The surface that the binder covered on this type II toxin-antitoxin system RelE/ParE family toxin from Hymenobacter ran from a helical patch of aromatic and basic side chains to neighboring strands and loops bearing further arginines.

The target sequence was: MAQVIWANAAIDDLQRLREYFEPASPRFAEKLMDQLISRTRMLADFPQSGRMVPEFENAQLREVRSGNYRIIYRLEQADKVEIARIFHSAQLLEEL

The starting design, a helical minibinder of 93 residues, was: DEFEAVTEGMTREELIRLLLLLMRLEIEAARRADGDDDWDPEEDRRYLERLREVANEMPSEELIRLIRFLVQHGNPEEALPFFREAVRELRAQ

Backbone model:
Amino acid sequence: MAQVIWANAAIDDLQRLREYFEPASPRFAEKLMDQLISRTRMLADFPQSGRMVPEFENAQLREVRSGNYRIIYRLEQADKVEIARIFHSAQLLEEL
Amino acid sequence: DEFEAVTEGMTREELIRLLLLLMRLEIEAARRADGDDDWDPEEDRRYLERLREVANEMPSEELIRLIRFLVQHGNPEEALPFFREAVRELRAQ
């Protein structure tokens, strides 16, 4: 099983998404947070399951999707996963 | 405005179906734009089912606010066409 850790930027991305949706629907905001976190837990069992991020030439940057969101992670050796960023699919990766 | 004209008079059940159709269309379009033939449709199905469970707890006013927010504050170049398509599907049954 791989260790899954969260970079500060990914924690900030998650908090930003929660604050973004909460005024419209607190229930949707909570559901989105739960779904994204749950999706990252599978990476402990299957750290190589994501595809390589197409925007970069870096074999250690991978992604999985949850709904309309991309979860970008760094795979350091087969046993350490760092959640790096969380983006909406329609956004460019270098944009926040 | 087009959103108010469409959603005025919709039942709560119709609003739930509209939300789910909108999200399904957006997810499918994102998958196709990626060119990734190995996407797991079961993951998308589970996501939408969990959304349905939460939407079933929402009053109509919350559903309307959420759908409007997704259409108007998301990527409007992509969201409004998906909204129109979802409305078309809803009306076709």

All structures and outcomes were inferred from computed models of the interface, and none was measured. Each round edited the baseline, meaning the best binder so far, and was judged against it.

The first round made L66->E in helix 4, where leucine rested against target S25 and F28. The edit seemed to hurt predicted binding severely. No reliable pose emerged, probably because a charged carboxylate was ill suited to an aromatic surface.

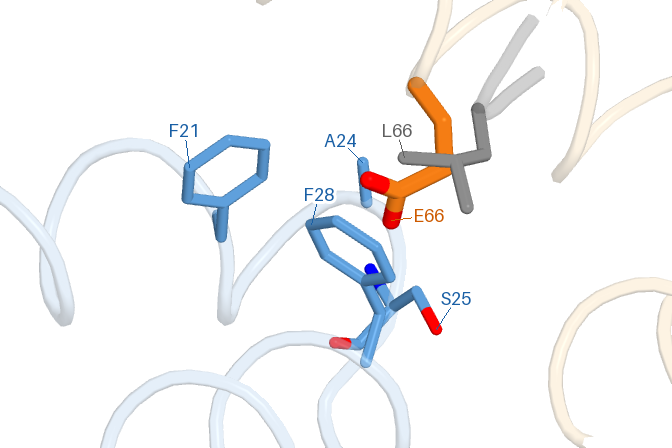
L66->E is shown near target F21, S25 and F28, with the old side chain gray, the new one orange and target residues blue. Dashes in these pictures mark polar contacts in a single prediction; some don't hold up in repeat predictions, and the text doesn't count them.

One turn along, L70->E replaced a leucine that touched target F21. In this variant, predicted recognition of the target was far poorer. The binder could not be placed with confidence, suggesting a similar penalty for burying charge.

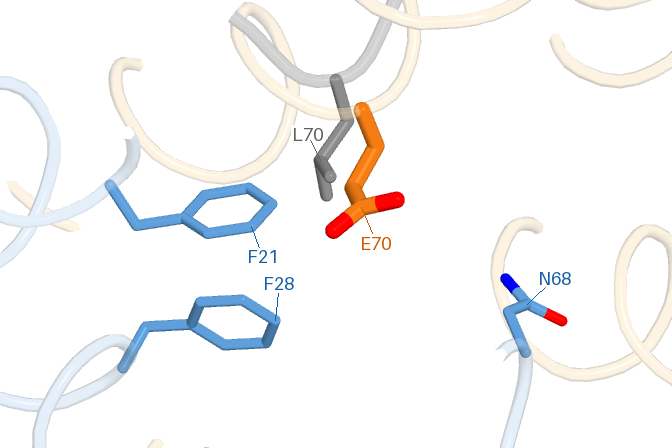
L70->E is overlaid on the baseline pose near target F21, F28 and N68.

In helix 3, Y47->M exchanged a tyrosine lying against target Q35 and G67. In this binder, the edit sharply reduced predicted binding. The complex became uncertain; flexible methionine may have been a poor substitute for a flat ring.

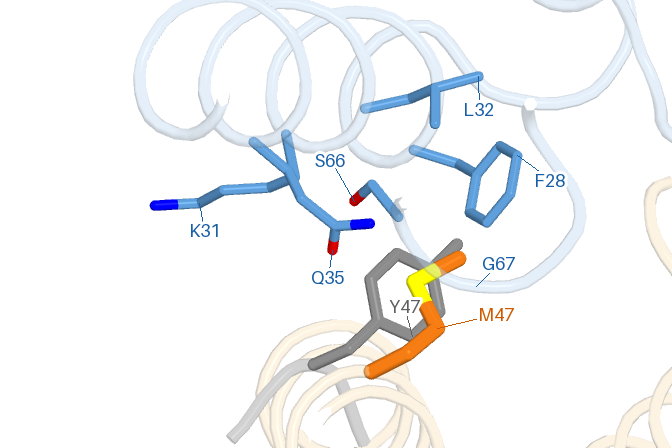
Y47->M is shown among target F28, Q35, S66 and G67.

E43->K reversed the charge of a helix 3 residue that formed a salt bridge with target R39. The variant was expected to bind much less strongly. No dependable arrangement was found, plausibly because attraction to the arginine had become repulsion.

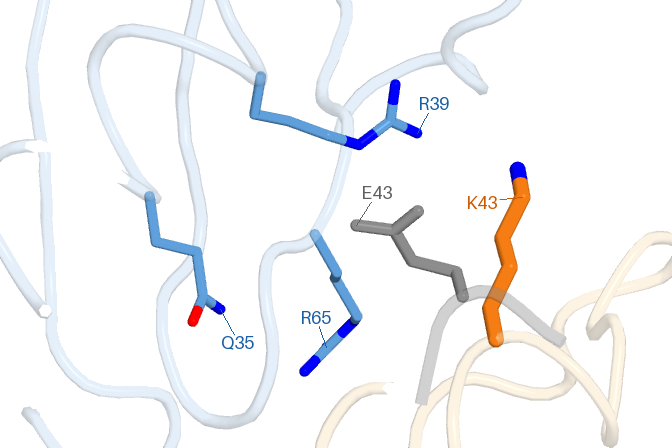
E43->K is shown with target Q35, R39 and R65.

M23->L altered a helix 2 methionine that grazed target N68. The prediction was roughly neutral for binding, and the edit was not kept. Leucine made no consistent target contact, so the original touch probably contributed little.

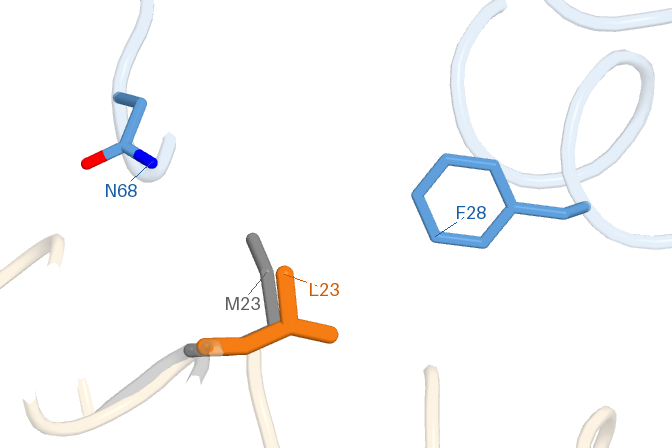
M23->L is shown near target F28 and N68.

Y47->F removed the hydroxyl from the tyrosine beside target Q35 and G67. Introduced into the binder, it improved predicted affinity and entered the baseline. Phenylalanine kept both contacts and added target S66, while binder E57 gained a salt bridge to target R27, among other shifts. The ring apparently fitted better without its polar tip.

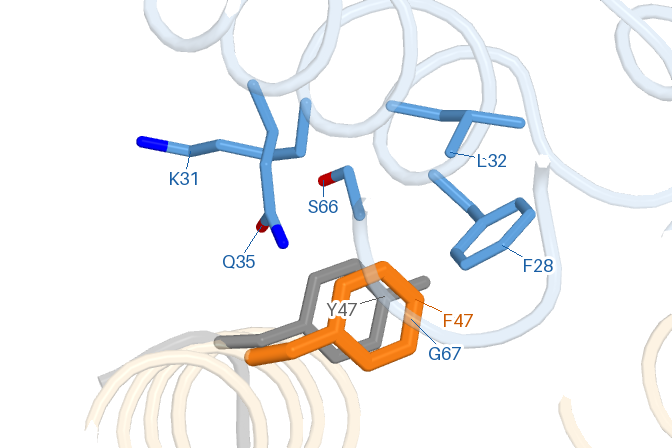
Y47->F is shown among target F28, Q35, S66 and G67.

The next round combined E43->Q + E57->D + E62->G. In helix 3, E43 touched target R39 and E57 paired with target R27; in helix 4, E62 also paired with that R27 and hydrogen-bonded to target S25. The combination seemed very damaging to predicted binding. No trustworthy pose remained. Weaker pairing with the arginines was a plausible cause, though no single edit could be blamed.

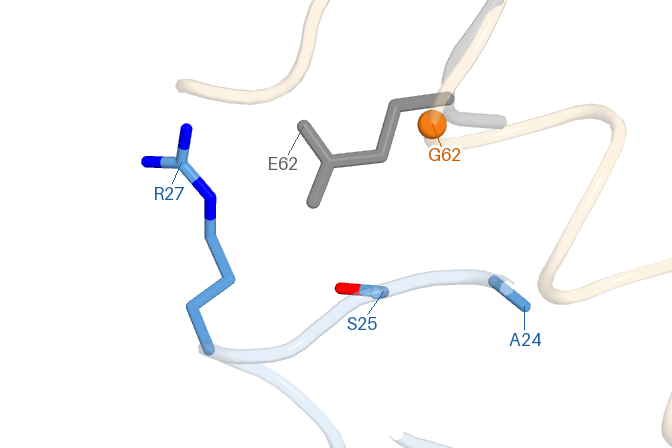
E62->G is overlaid on the baseline pose near target A24, S25 and R27.

E26->V replaced a helix 2 glutamate hydrogen-bonded to target N68. Modelled recognition was far poorer in this variant, whose placement was uncertain. Valine's side chain cannot form hydrogen bonds and is less suited to a helix, and either property may have mattered.

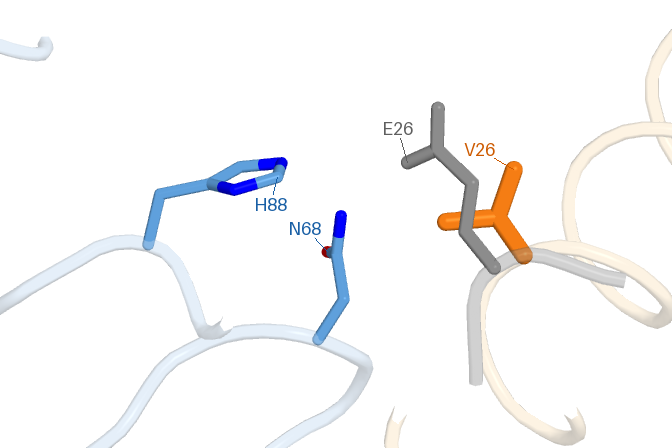
E26->V is shown with target N68 and H88.

A30->Y enlarged a helix 2 residue that only brushed target R65 and S89. Here the edit reduced predicted binding. Tyrosine reached target S89 and A90, but contacts shifted elsewhere, with binder F69 losing target P23 and binder H73 losing target F21. The added bulk may have disturbed the binder's seating.

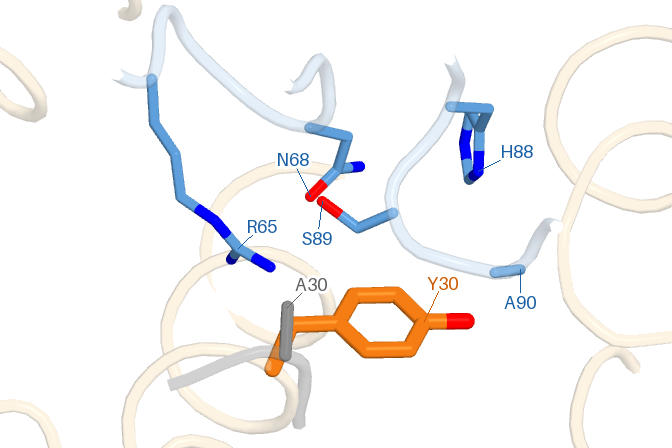
A30->Y is shown near target R65, N68, S89 and A90.

F47->L changed the helix 3 ring that met target Q35, S66 and G67. The variant was predicted to bind far less strongly, and it had no convincing pose. Together with the methionine result, this suggested that the site needed aromatic shape as well as hydrophobicity.

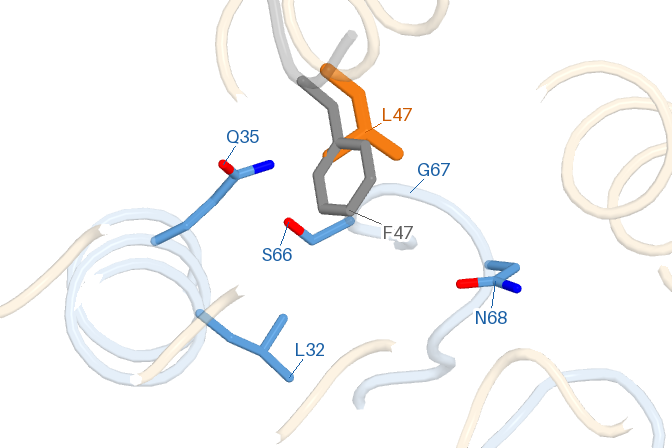
F47->L is overlaid on the baseline pose near target Q35, S66 and G67.

R50->G removed a helix 3 side chain that by then only skimmed target Q35. It counted as about neutral for predicted binding and was set aside. Glycine lay at the fringe of target K31 and Q35, and contacts gained and lost elsewhere may have balanced out.

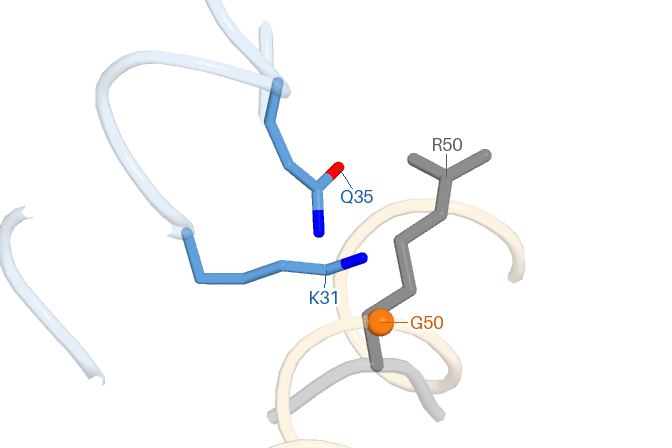
R50->G is shown with target K31 and Q35.

F69->P replaced a helix 4 residue that covered target Y20, F21, P23 and A24 and made a backbone hydrogen bond with that Y20. With proline in place, computed affinity was badly compromised. No reliable complex was modelled; proline probably distorted the helix besides giving up packing surface.

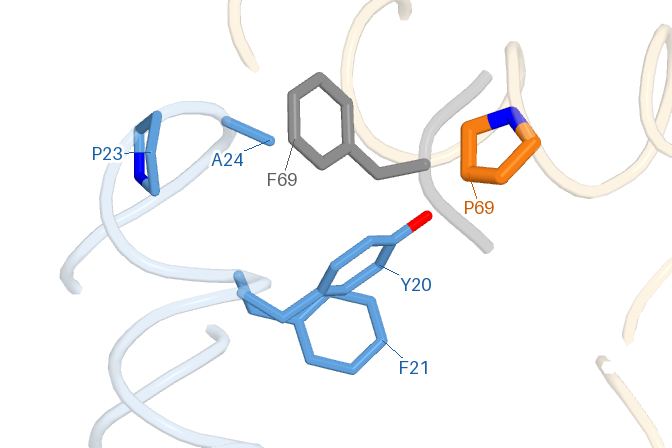
F69->P is overlaid on the baseline pose near target Y20, F21, P23 and A24.

A30->I + D34->A + E57->Q spanned helices 2 and 3. Binder A30 lightly touched target R65 and S89, D34 formed salt bridges with target R51 and R65, and E57 paired with target R27. The set appeared to weaken predicted binding greatly. Isoleucine met target N68 and S89, alanine had no stable partner, and glutamine scarcely reached target R27. Losing salt bridges with little in return may have been responsible, but the edits were not separated.

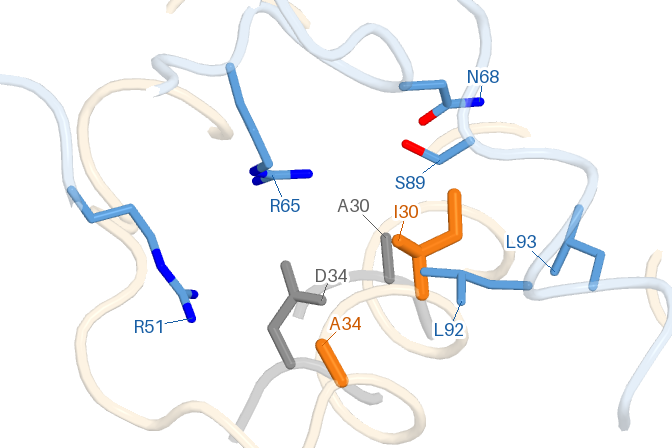
A30->I + D34->A is shown with target R51, R65, N68 and S89.

Another round made D34->F + D37->E + H73->Q. Binder D34 paired with target R51 and R65, and loop residue D37 had no regular partner. H73, also in a loop, touched target Y20, F21, Y69 and H88, hydrogen-bonding to Y69. Predicted recognition was better, and all three edits entered the baseline.

Binder F34 lay against target R51, E63, V64 and R65, with a backbone hydrogen bond to R51, while E37 remained unengaged. Q73 kept histidine's contacts and added a backbone hydrogen bond with target Y20. Aromatic rings can pack well on arginines, so broader contact may have offset the lost salt bridges, although the gain could not be assigned to one edit.

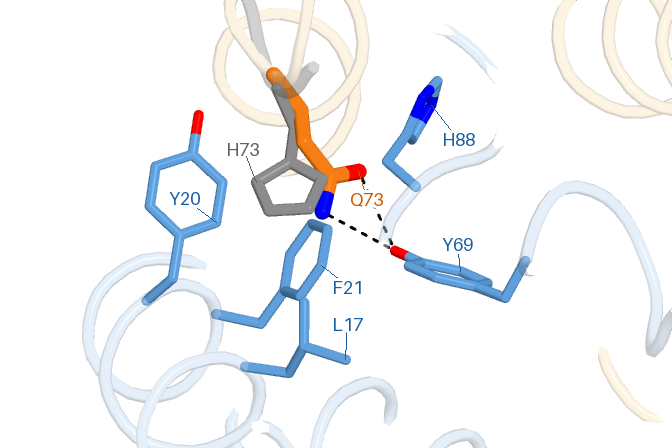
H73->Q is shown among target L17, Y20, F21, Y69 and H88.

L90->V shortened a helix 5 residue with no lasting target contact. In this binder, it left predicted binding essentially unaltered and was not adopted. Valine likewise stayed clear of the target, which probably explained the tolerance.

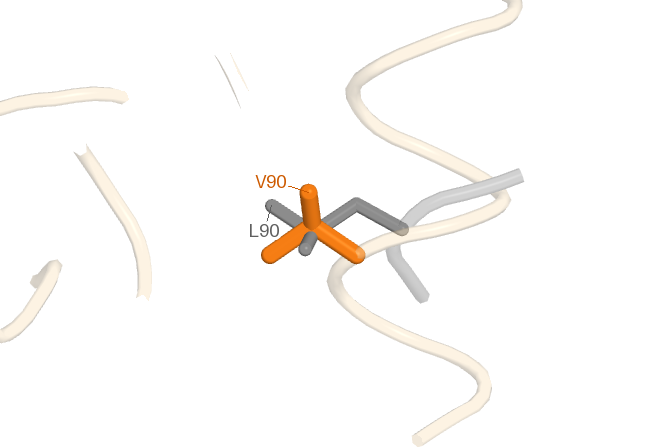
L90->V is shown with no target residue close enough to draw.

F69->L exchanged the helix 4 ring resting on target Y20, F21 and A24. The variant was expected to bind about as strongly, and the baseline stood. Leucine preserved those contacts and the backbone hydrogen bond with target Y20, though some contacts elsewhere lapsed. A helix-compatible hydrophobic residue apparently sufficed here.

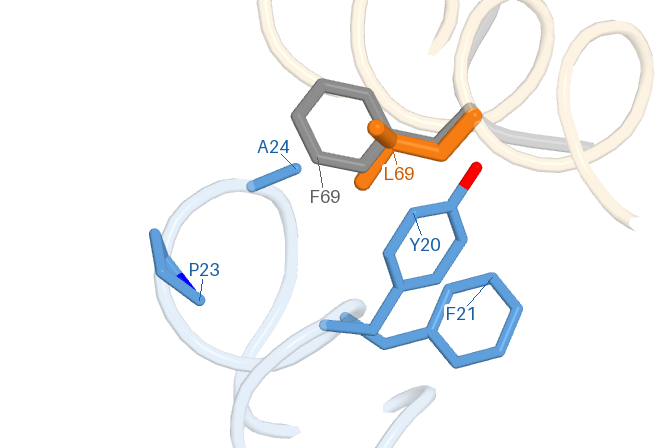
F69->L is shown with target Y20, F21, P23 and A24.

The best design overall carried D34->F + D37->E + Y47->F + H73->Q. Its interface was modelled with confidence, and its predicted binding was far better than that of the start.

Its sequence was: DEFEAVTEGMTREELIRLLLLLMRLEIEAARRAFGDEDWDPEEDRRFLERLREVANEMPSEELIRLIRFLVQQGNPEEALPFFREAVRELRAQ

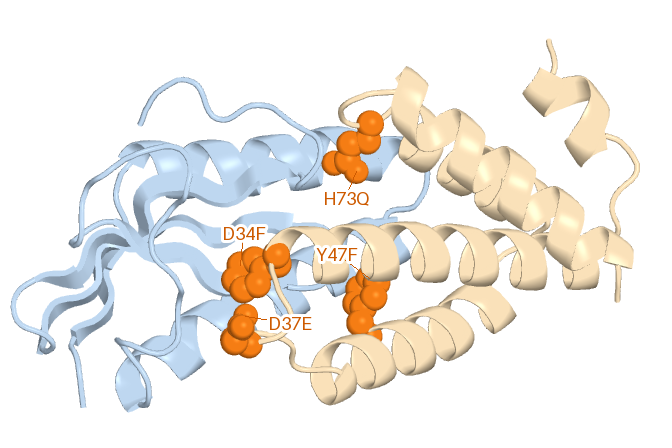
The final complex is shown with the target pale blue, the binder pale orange and side chains differing from the start as orange spheres.

Against this target, the predictions favored nonpolar side chains at binder positions 66, 69 and 70, covering the aromatic patch of target Y20, F21 and F28. Position 69 accepted leucine or phenylalanine, whereas position 47, beside target Q35, called for a ring, preferably phenylalanine. Around this core they favored keeping binder E26 opposite target N68 and E43 opposite target R39. Support for binder glutamates near target R27, and for binder F34 and Q73, came only from combined edits. Positions 23, 50 and 90 tolerated the substitutions tried. The changes to avoid, by prediction, were glutamate in the nonpolar core, methionine or leucine at 47, lysine at 43, valine at 26, proline at 69 and a side chain as bulky as tyrosine at 30.